The target here is the catalytic domain of a lytic transglycosylase from Sulfuricurvum, a member of an enzyme family that cleaves the peptidoglycan of bacterial cell walls. The sequence used may be only one domain of the full protein.

Target sequence: MNKILFIIFFIPSLYSASFDPYFEEAGHHYNIPPLLLKNIVRIESNGNPNALRINDNGTKDYGLMQINSIHFRRLAQWGVNEHNIMNPKVNIYVGSWLLSEHIKEHGFNLQAVGNYHSKTQAYKEKWLRKLVAALRNGAQ

The binder is a minibinder of 84 residues, and it began as this design:

Starting binder sequence: METEIMKQLKAFIEALEEAVETGGPVPPEYGTSPEEVKSTAVDLWNQGAEFIQNNDNPEENDEVAELIEKMMEAMKEYLKKIKQ

Predicted starting complex, target first:
């Protein structure tokens, strides 16, 4: 019984690996570790390209890297909007770009990475604990 | 037990810390500009994460993760120092 379920589970694992080229490409482009991007996707959406969150302030978080709708004004110049942001390649590239802005401003350190999620210290620290746990767990 | 990635992380951390203490550069194999040194840190971060993904020993994985965190802190201090 468990071996049959394990075989079925293996098929979804193959689909999960299908985003790896986007992590590699975006990571190379923005000089960010590809596995850092993959770990962020895991803690933000658990790999669900259709993840959608409606925040208390009326903004929305979209897709694999949970891109907040406040960025659409800037993204509009590249034709990115609420209708195409959930495309896995678009989402990963936009999220990597946003992360790269934090890293460029504050350097390659955990505080800069945590600013991707929140500048509010308490929310940032909670998120960073999830990120470190995802790194330590490896294959979640 | 000390793996190759642990040795590489420790050596890079030590080089960053020495550069902060002395005001001198890191050894050129780690980069000759702040962007190249960042690229070294990015590569080691990813190699450490790959090690953890492929390794079943939780004590080794905890040590590699701790070294990655230490490297991130050392990078912060290094970048702060060279901006002065």
């Amino acid at each position: 019984m468990n071996k049959i379920l394990f075989i079925i589970f293996f098929i979804p694992s193959l689909y999960s690996a299908s985003f790896d080229p986007y992590f590699e490409e975006a990571g190379h482009h923005y000089n960010i570790p590809p596995l850092l991007l993959k770990n962020i996707v895991r803690i933000e959406s658990n790999g669900n390209p259709n993840a959608l969150r409606i925040n208390d302030n009326g903004t929305k978080d979209y897709g694999l890297m949970q891109i907040n709708s406040i960025h659409f004004r800037r993204l509009a110049q590249w034709g990115v909007n609420e209708h195409n942001i959930m495309n896995p390649k678009v989402n990963i590239y936009v999220g990597s770009w946003l992360l790269s802005e934090h890293i460029k401003e504050h350097g390659f350190n955990l505080q800069a990475v945590g600013n991707y999620h929140s500048k509010t210290q308490a929310y940032k620290e909670k998120w960073l604990r999830k990120l470190v746990a995802a790194l330590r767990n490896g294959a979640q | 037990m000390e793996t190759e990635i642990m040795k590489q992380l420790k050596a890079f951390i030590e080089a960053l810390e020495e550069a902060v203490e002395t005001g001198g550069p890191v050894p050129p194999e780690y980069g000759t500009s702040p962007e190249e040194v960042k690229s070294t840190a990015v590569d080691l971060w990813n190699q450490g994460a790959e090690f953890i993904q492929n390794n079943d020993n939780p004590e080794e994985n905890d040590e590699v993760a701790e070294l990655i965190e230490k490297m991130m802190e050392a990078m912060k201090e290094y970048l702060k120092k060279i901006k002065q």

No structure or binding effect described here was measured; all of them are computed predictions.

In its modelled pose, the starting design laid two helices against the target. The second helix carried much of the contact. Its Trp45 packed on target Pro33, Leu35, Leu36, Phe108 and Leu135, while Val42 packed on target Asn31, Ile32, Pro33 and Phe108. Next to them, the side chain of Asn46 packed on target Pro33, Pro34 and Leu35 and hydrogen-bonded to the backbone of Leu35. Ala41 sat against target Phe108, and Ala49, Glu50 and Gln53 all lay over target Leu35.

The third helix covered the rest. Asp62 and Glu69 formed salt bridges with target Arg136, Ile68 packed on target Leu135, and Met72 packed on target Phe108, Asn109 and Leu110. Near the far end of the helix, Lys76 touched target Asn109 and Leu79 touched target Gly107. The site is therefore mostly greasy, with exposed backbone in its loops and one prominent positive charge. Each variant below was compared with the current lead, which at first was the starting design.

The first variant was Val42Trp, in the middle of the second helix. Its predicted affinity decreased sharply relative to the current lead. Val42 had packed on target Asn31, Ile32, Pro33 and Phe108, and the model gave no trustworthy placement for the tryptophan that replaced it. The likely problem is size, since tryptophan is far bulkier than valine and this position was already in close contact. The starting design stayed in the lead.

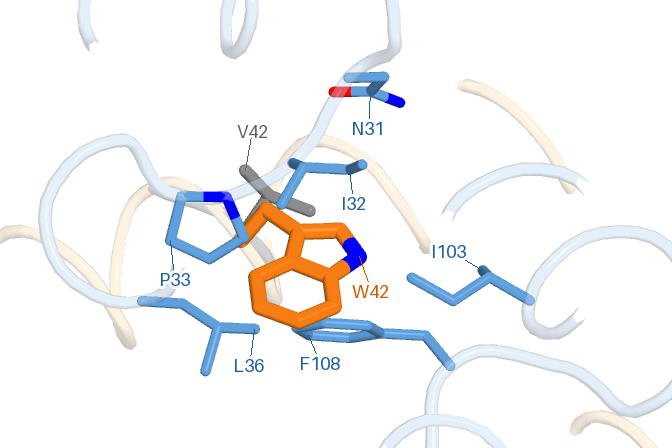
Val42Trp laid onto the earlier design's pose, with the old side chain in gray, the new one in orange and target residues including Asn31, Pro33 and Phe108 in blue. Only one of the repeated predictions is pictured each time, with dashes for its possible hydrogen bonds; the text follows the consensus of the predictions, so the two can differ.

Next came Ala41Phe/Asn46Ile/Glu50Phe, three mutations on the second helix. Applied to this binder, the set was predicted to be strongly detrimental to binding the target. Ala41 had packed on target Phe108 and Glu50 on target Leu35, while Asn46 had contributed both packing and a side-chain hydrogen bond to the backbone of target Leu35. Isoleucine cannot make that hydrogen bond, which may be part of the loss, but the two added phenylalanines could matter as much. The variant does not separate them, and its pose was too uncertain to read new contacts from. The lead did not change.

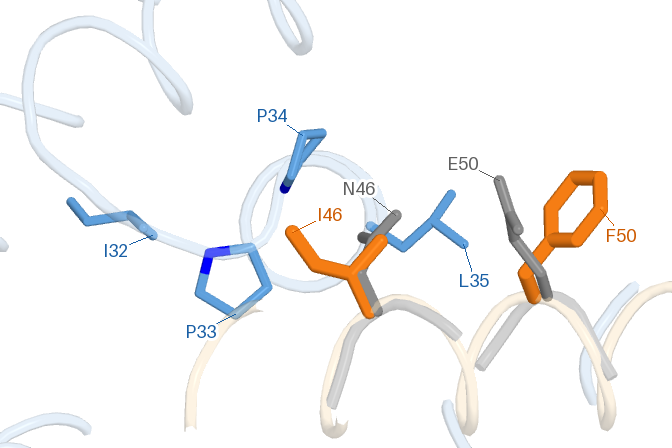
Asn46Ile and Glu50Phe laid onto the earlier design's pose, near target Pro33, Pro34 and Leu35.

Val42Asn returned to the middle of the second helix with a smaller side chain. Predicted binding was far down versus the current lead. Valine had offered a greasy surface to target Asn31, Ile32, Pro33 and Phe108. Asparagine is short and polar, so it probably gave up much of that packing, though without a reliable pose it is unclear what it touched instead. The starting design was kept again.

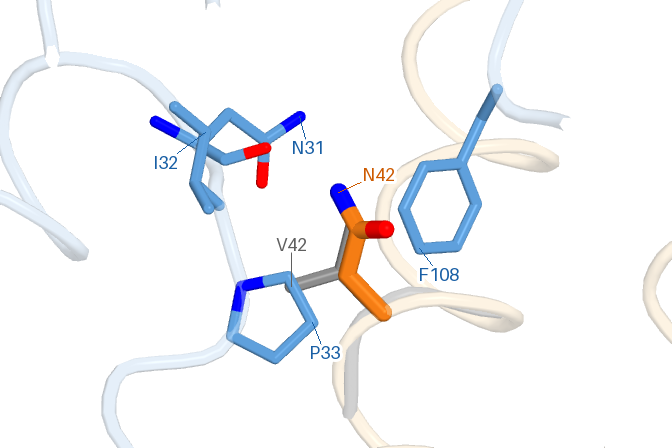
Val42Asn laid onto the earlier design's pose, beside target Asn31, Ile32, Pro33 and Phe108.

Glu66Asp was a mutation on the third helix, facing target Arg136. When binding to the target was assessed, this variant was predicted to bind more strongly than the current lead. Glu66 had made only marginal contact with Arg136, whereas Asp66 formed a salt bridge with it. Both side chains are acidic, so the difference is one of length, and the shorter one appears to suit this spot better. Ala65, next door, also gained packing on target Leu135. Glu66Asp was carried forward as the new lead.

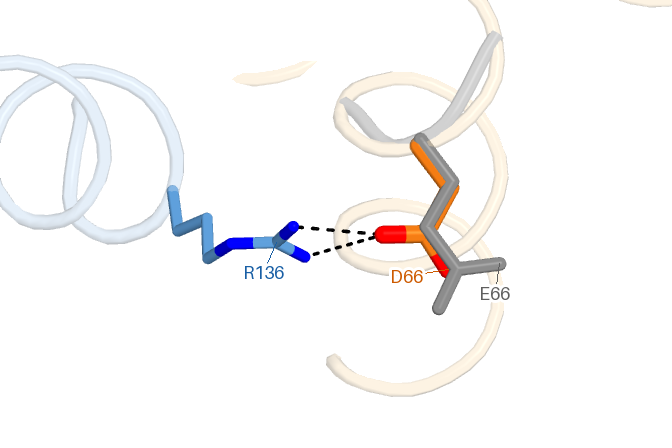
Glu66Asp on the third helix, facing target Arg136.

Gln53Tyr changed the end of the second helix's contact surface. The mutation was expected to weaken the complex with the target severely. Gln53 had packed on target Leu35 and Gly138, and no dependable pose emerged for the tyrosine. Tyrosine is larger and aromatic, but the lost contacts were modest and do not by themselves explain so large a drop. The lead remained the design with Asp66.

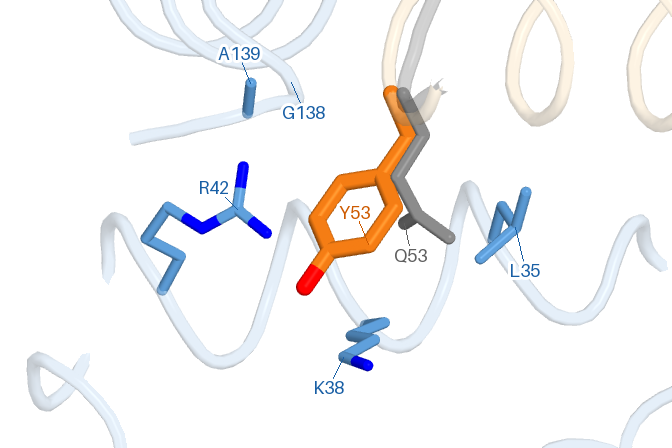
Gln53Tyr laid onto the earlier design's pose, near target Leu35, Gly138 and Ala139.

Lys38Gln sat near the start of the second helix, by the target's Phe108 loop. Versus the current lead, it was predicted to be stronger. Lys38 had packed on target Asn31 and Phe108. Gln38 gave up the contact with Asn31 but kept Phe108, and its side chain added a hydrogen bond to the backbone of that residue. An uncharged amide is well suited to pairing with exposed backbone, which may account for the gain, even though Ala65 lost its packing on target Leu135. Lys38Gln joined Glu66Asp in the new lead.

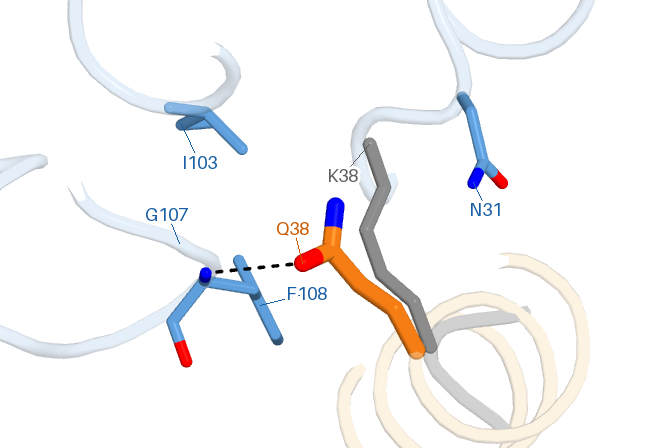
Lys38Gln at the start of the second helix, near target Asn31, Gly107 and Phe108.

Val42Lys/Trp45Phe/Asn46Gln changed three neighboring positions at the heart of the second helix. For this variant, predicted affinity increased relative to the current lead. Lys42 kept packing on target Pro33 and Phe108, and its side chain gained a hydrogen bond to the backbone of target Asn31. Phe45 held on to target Pro33, Leu36 and Phe108 but gave up Leu35 and Leu135. Gln46 kept the side-chain hydrogen bond to the backbone of target Leu35, along with packing on Pro34 and Leu35.

Elsewhere, Asp62 gained packing on target Arg136, while Ser39 lost a hydrogen bond to target Asn31 and Glu69 lost its salt bridge with Arg136. One plausible reading is that lysine's long carbon chain preserved the packing while its charged end found a polar partner. The three mutations were tested together, however, so none can be credited alone. All three were carried forward.

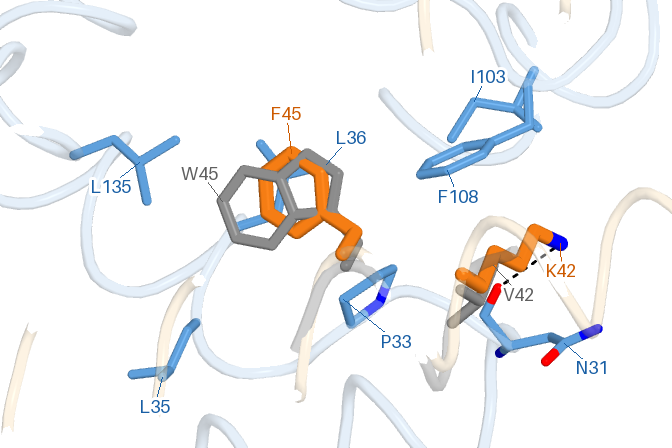
Trp45Phe and Val42Lys on the second helix, among target Asn31, Pro33, Leu36 and Phe108.

Phe45His replaced the aromatic residue now at the center of the second helix. Applied to this binder, it was predicted to be highly detrimental to binding the target. His45 still packed on the same target residues, Pro33, Leu36 and Phe108, so the list of direct contacts did not reveal the problem. Histidine is more polar than phenylalanine and probably a poorer match for this greasy pocket. Asp62 also lost its backbone hydrogen bond to target Arg136 and its packing there. Phe45 stayed in the lead.

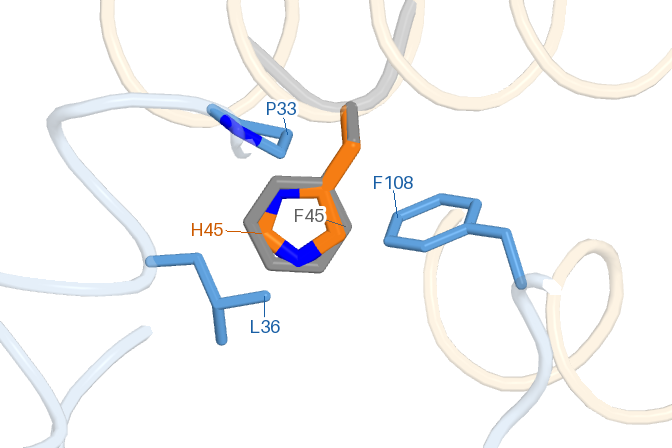
Phe45His on the second helix, against target Pro33, Leu36 and Phe108.

Gln38Lys/Gln46Trp/Asp66Trp altered two positions on the second helix and one on the third. Predicted binding was far down versus the current lead. At stake were two side-chain hydrogen bonds to target backbone, from Gln38 to Phe108 and from Gln46 to Leu35, and the Asp66 salt bridge with target Arg136. Tryptophan has no negative charge with which to replace that salt bridge, a likely contributor, but the shares of the three mutations cannot be told apart. The pose was also too unsure to show what the new side chains did. The lead was unchanged.

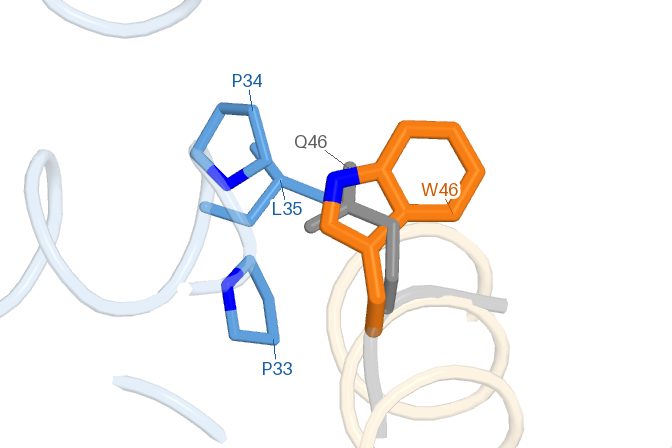
Gln46Trp on the second helix, near target Pro33, Pro34 and Leu35.

Glu50Leu lay on the second helix over target Leu35. In the assessment of binding to the target, this variant was predicted to bind about as strongly as the current lead. Glu50 packed on Leu35, and so did Leu50. Swapping an acid for a greasy side chain might have been expected to help against a leucine, yet the contact stayed the same and so did the prediction. Glu50 was retained.

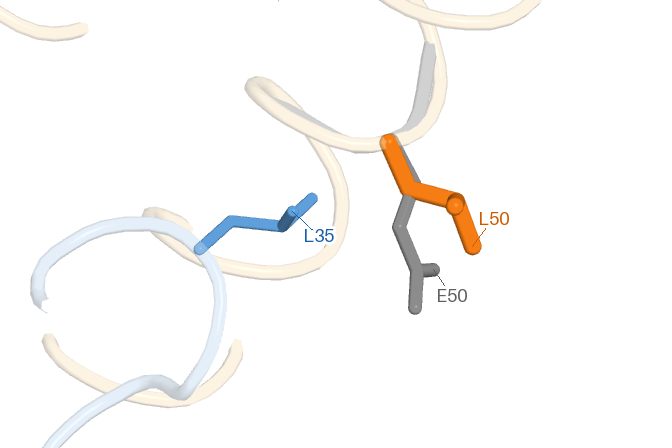
Glu50Leu on the second helix, over target Leu35.

Ile68Met was placed on the third helix, facing target Leu135. It was expected to leave the complex with the target essentially unchanged. Ile68 had packed on Leu135, while Met68 held no steady contact with the target. Phe45 on the neighboring helix picked up packing on Leu135, which may have offset the loss. Ile68 stayed in the lead.

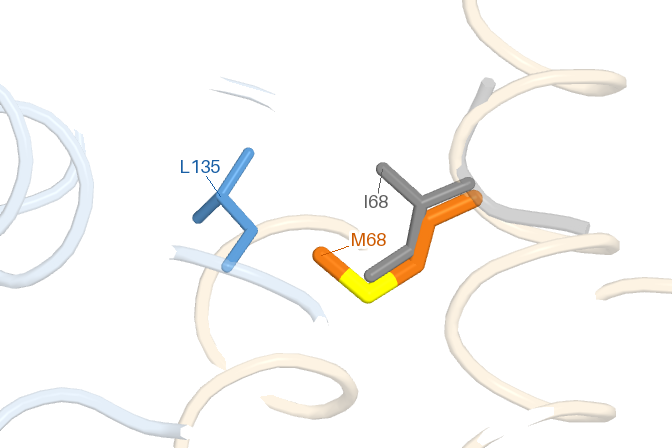
Ile68Met on the third helix, facing target Leu135.

Ala41Met/Phe45Tyr/Gln53Phe put larger or more polar side chains along the second helix. Versus the current lead, the variant was predicted to be much weaker. Ala41 had packed on target Phe108, Phe45 on target Pro33, Leu36 and Phe108, and Gln53 on target Leu35. Tyrosine's hydroxyl would add polarity to a greasy pocket, and methionine would add bulk beside Phe108, so either could have hurt. With no confident placement and three changes at once, the cause remains open. The lead was not replaced.

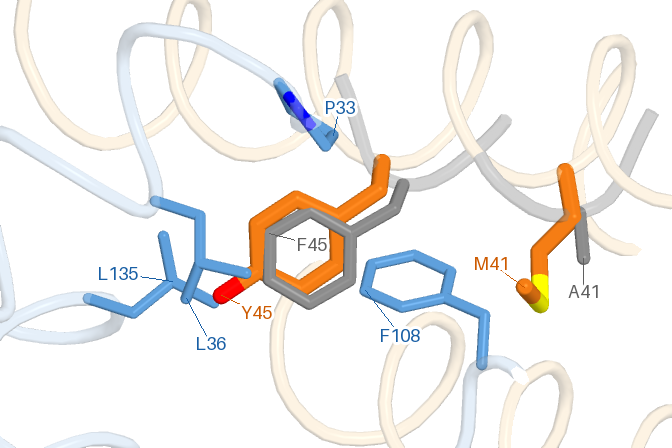
Phe45Tyr and Ala41Met on the second helix, near target Pro33, Leu36, Phe108 and Leu135.

Gln53Phe/Lys76Val/Leu79Gln spread its mutations over the second and third helices. Predicted affinity roughly matched that of the current lead. Phe53 moved its packing from target Leu35 to Ala139. Val76 kept target Asn109 and added Leu110 and Gln111, while Gln79 kept Gly107 and gained a hydrogen bond to Asn109. Gln38, Phe45 and Met72 each picked up a further contact as well.

Against that, Asp62 lost its backbone hydrogen bond to target Arg136, and Ile68 lost its packing on Leu135. The gains and losses may have balanced, though the individual effects are hidden. The lead was kept.

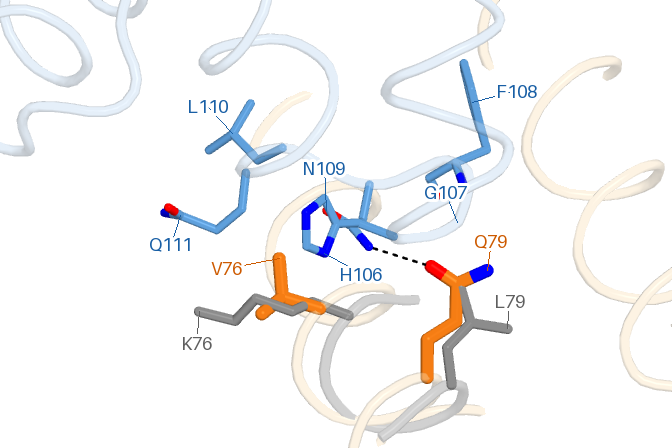
Leu79Gln and Lys76Val on the third helix, near target Gly107, Asn109, Leu110 and Gln111.

Glu69Gln was a mutation in the middle of the third helix. Applied to this binder, it was predicted to be neutral for binding the target. Glu69 packed on target Val132 in the lead, and Gln69 did the same. The negative charge was not forming a salt bridge in that design, which may be why removing it cost so little. Asp62 lost its backbone hydrogen bond to target Arg136, with no clear penalty. Glu69 was kept.

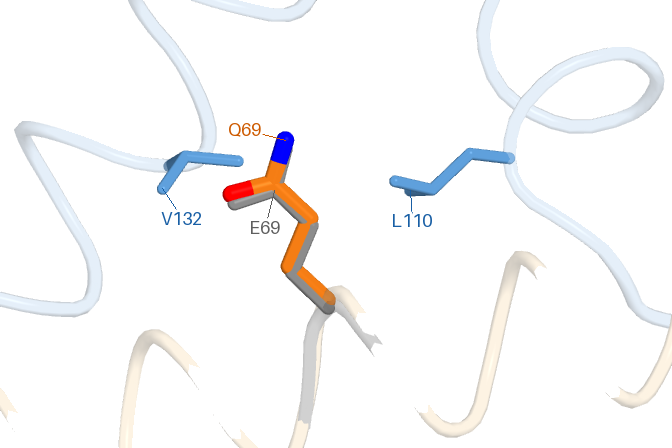
Glu69Gln on the third helix, beside target Leu110 and Val132.

Leu79Arg tested a long, positively charged side chain near the end of the third helix. Predicted binding was flat versus the current lead. Leu79 had packed only on target Gly107. Arg79 kept that contact, added packing on His106, and made side-chain hydrogen bonds to the backbone of Glu105 and His106. Glu69 also regained a salt bridge with target Arg136. The contacts do not explain why these additions brought no predicted gain. Leu79 remained in the lead.

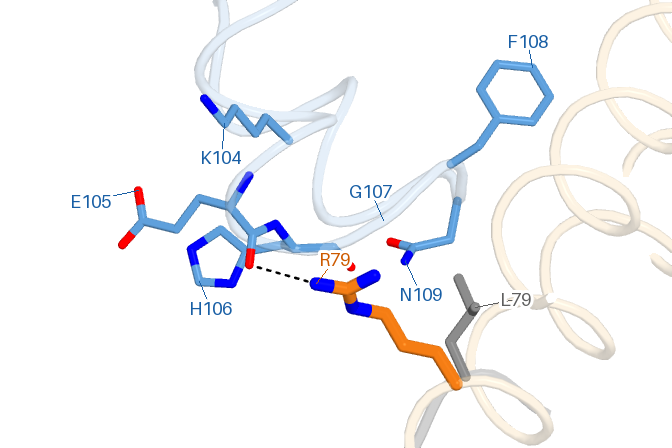
Leu79Arg on the third helix, reaching target Glu105, His106 and Gly107.

Met72Lys changed a greasy contact point on the third helix. In the assessment of binding to the target, this variant was predicted to bind far less strongly than the current lead. Met72 had packed on target Phe108, Asn109 and Leu110. Lysine puts a positive charge where an uncharged, flexible side chain had been, a probable mismatch for the greasy part of that surface. No reliable pose was available to show where it went. Met72 was retained.

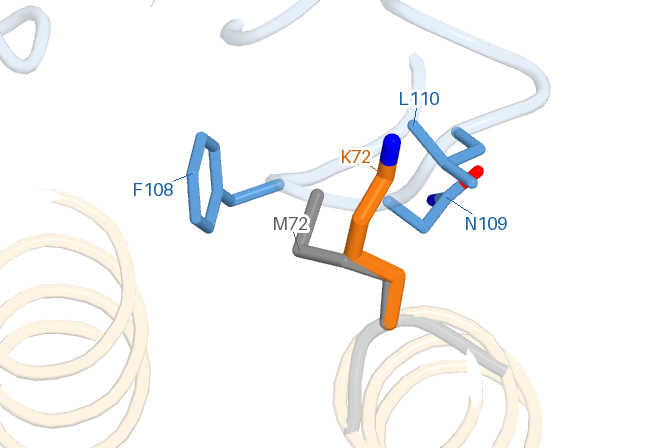
Met72Lys laid onto the earlier design's pose, near target Phe108, Asn109 and Leu110.

Ile68Leu revisited the position facing target Leu135. It was expected to leave the complex with the target about as it was. Leu68 lost the steady contact that Ile68 had made, and Phe45 gained packing on Leu135. As greasy side chains of similar size, leucine and isoleucine may simply be interchangeable here. The lead kept Ile68.

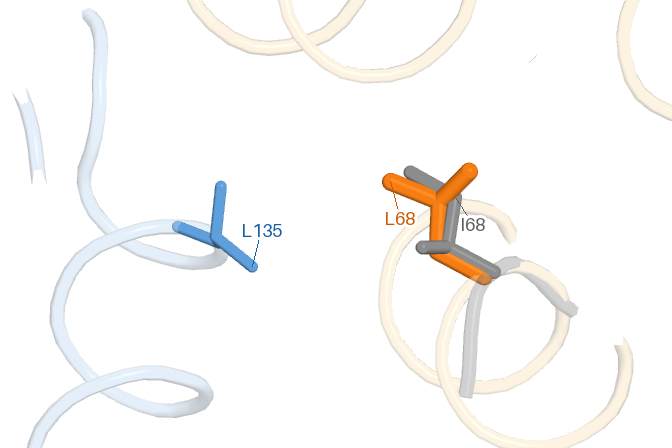
Ile68Leu on the third helix, facing target Leu135.

The overall best was therefore the design carrying Lys38Gln/Val42Lys/Trp45Phe/Asn46Gln/Glu66Asp. It was predicted to bind far better than the starting design, with a confident modelled interface.

Final binder sequence: METEIMKQLKAFIEALEEAVETGGPVPPEYGTSPEEVQSTAKDLFQQGAEFIQNNDNPEENDEVADLIEKMMEAMKEYLKKIKQ

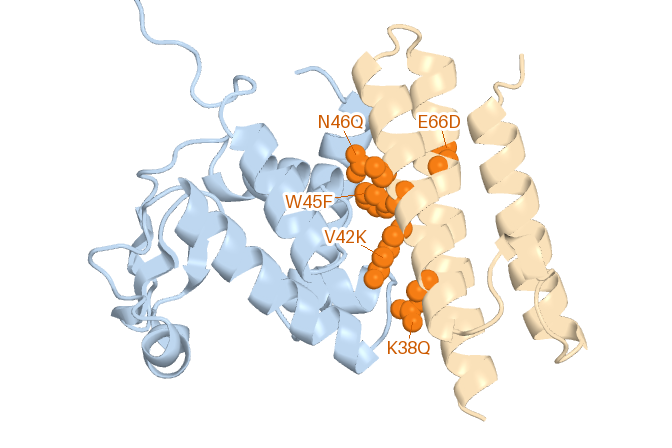
The whole final complex, with the target in pale blue, the binder in pale orange and the side chains that differ from the start shown as orange spheres.

What the predictions favor for this target is a greasy center surrounded by well-placed polar contacts. Position 45 is best filled by phenylalanine, packed on target Pro33, Leu36 and Phe108; histidine was strongly disfavored there, and tyrosine appeared only in a failed combination. Position 72 wants to stay uncharged and greasy against target Phe108 and Leu110, since lysine was heavily penalized.

Around that center, the target's exposed backbone rewards side chains that can hydrogen-bond to it. Gln38 does this at Phe108, and its benefit was seen in isolation. Lys42 does it at Asn31 and Gln46 at Leu35, though they arrived together with Phe45, so their separate worth is unknown. At position 42, tryptophan and asparagine were both strongly disfavored, which suggests a side chain that can pack without being too bulky. Target Arg136 calls for an acid, and aspartate at position 66 was preferred over glutamate.

Other positions look more forgiving. Leucine at 50, methionine or leucine at 68, glutamine at 69 and arginine at 79 all left predicted binding about the same. Position 53 is less clear: tyrosine was strongly disfavored, while phenylalanine was tolerated in one combination and present in a failed one. The predictions favor avoiding polar replacements at the aromatic center, charge at position 72 and tryptophan at position 42. They also advise caution with bulk at position 41, where larger side chains were tried only in combinations that failed. Finally, extra contacts are no guarantee of a better prediction, as Leu79Arg showed.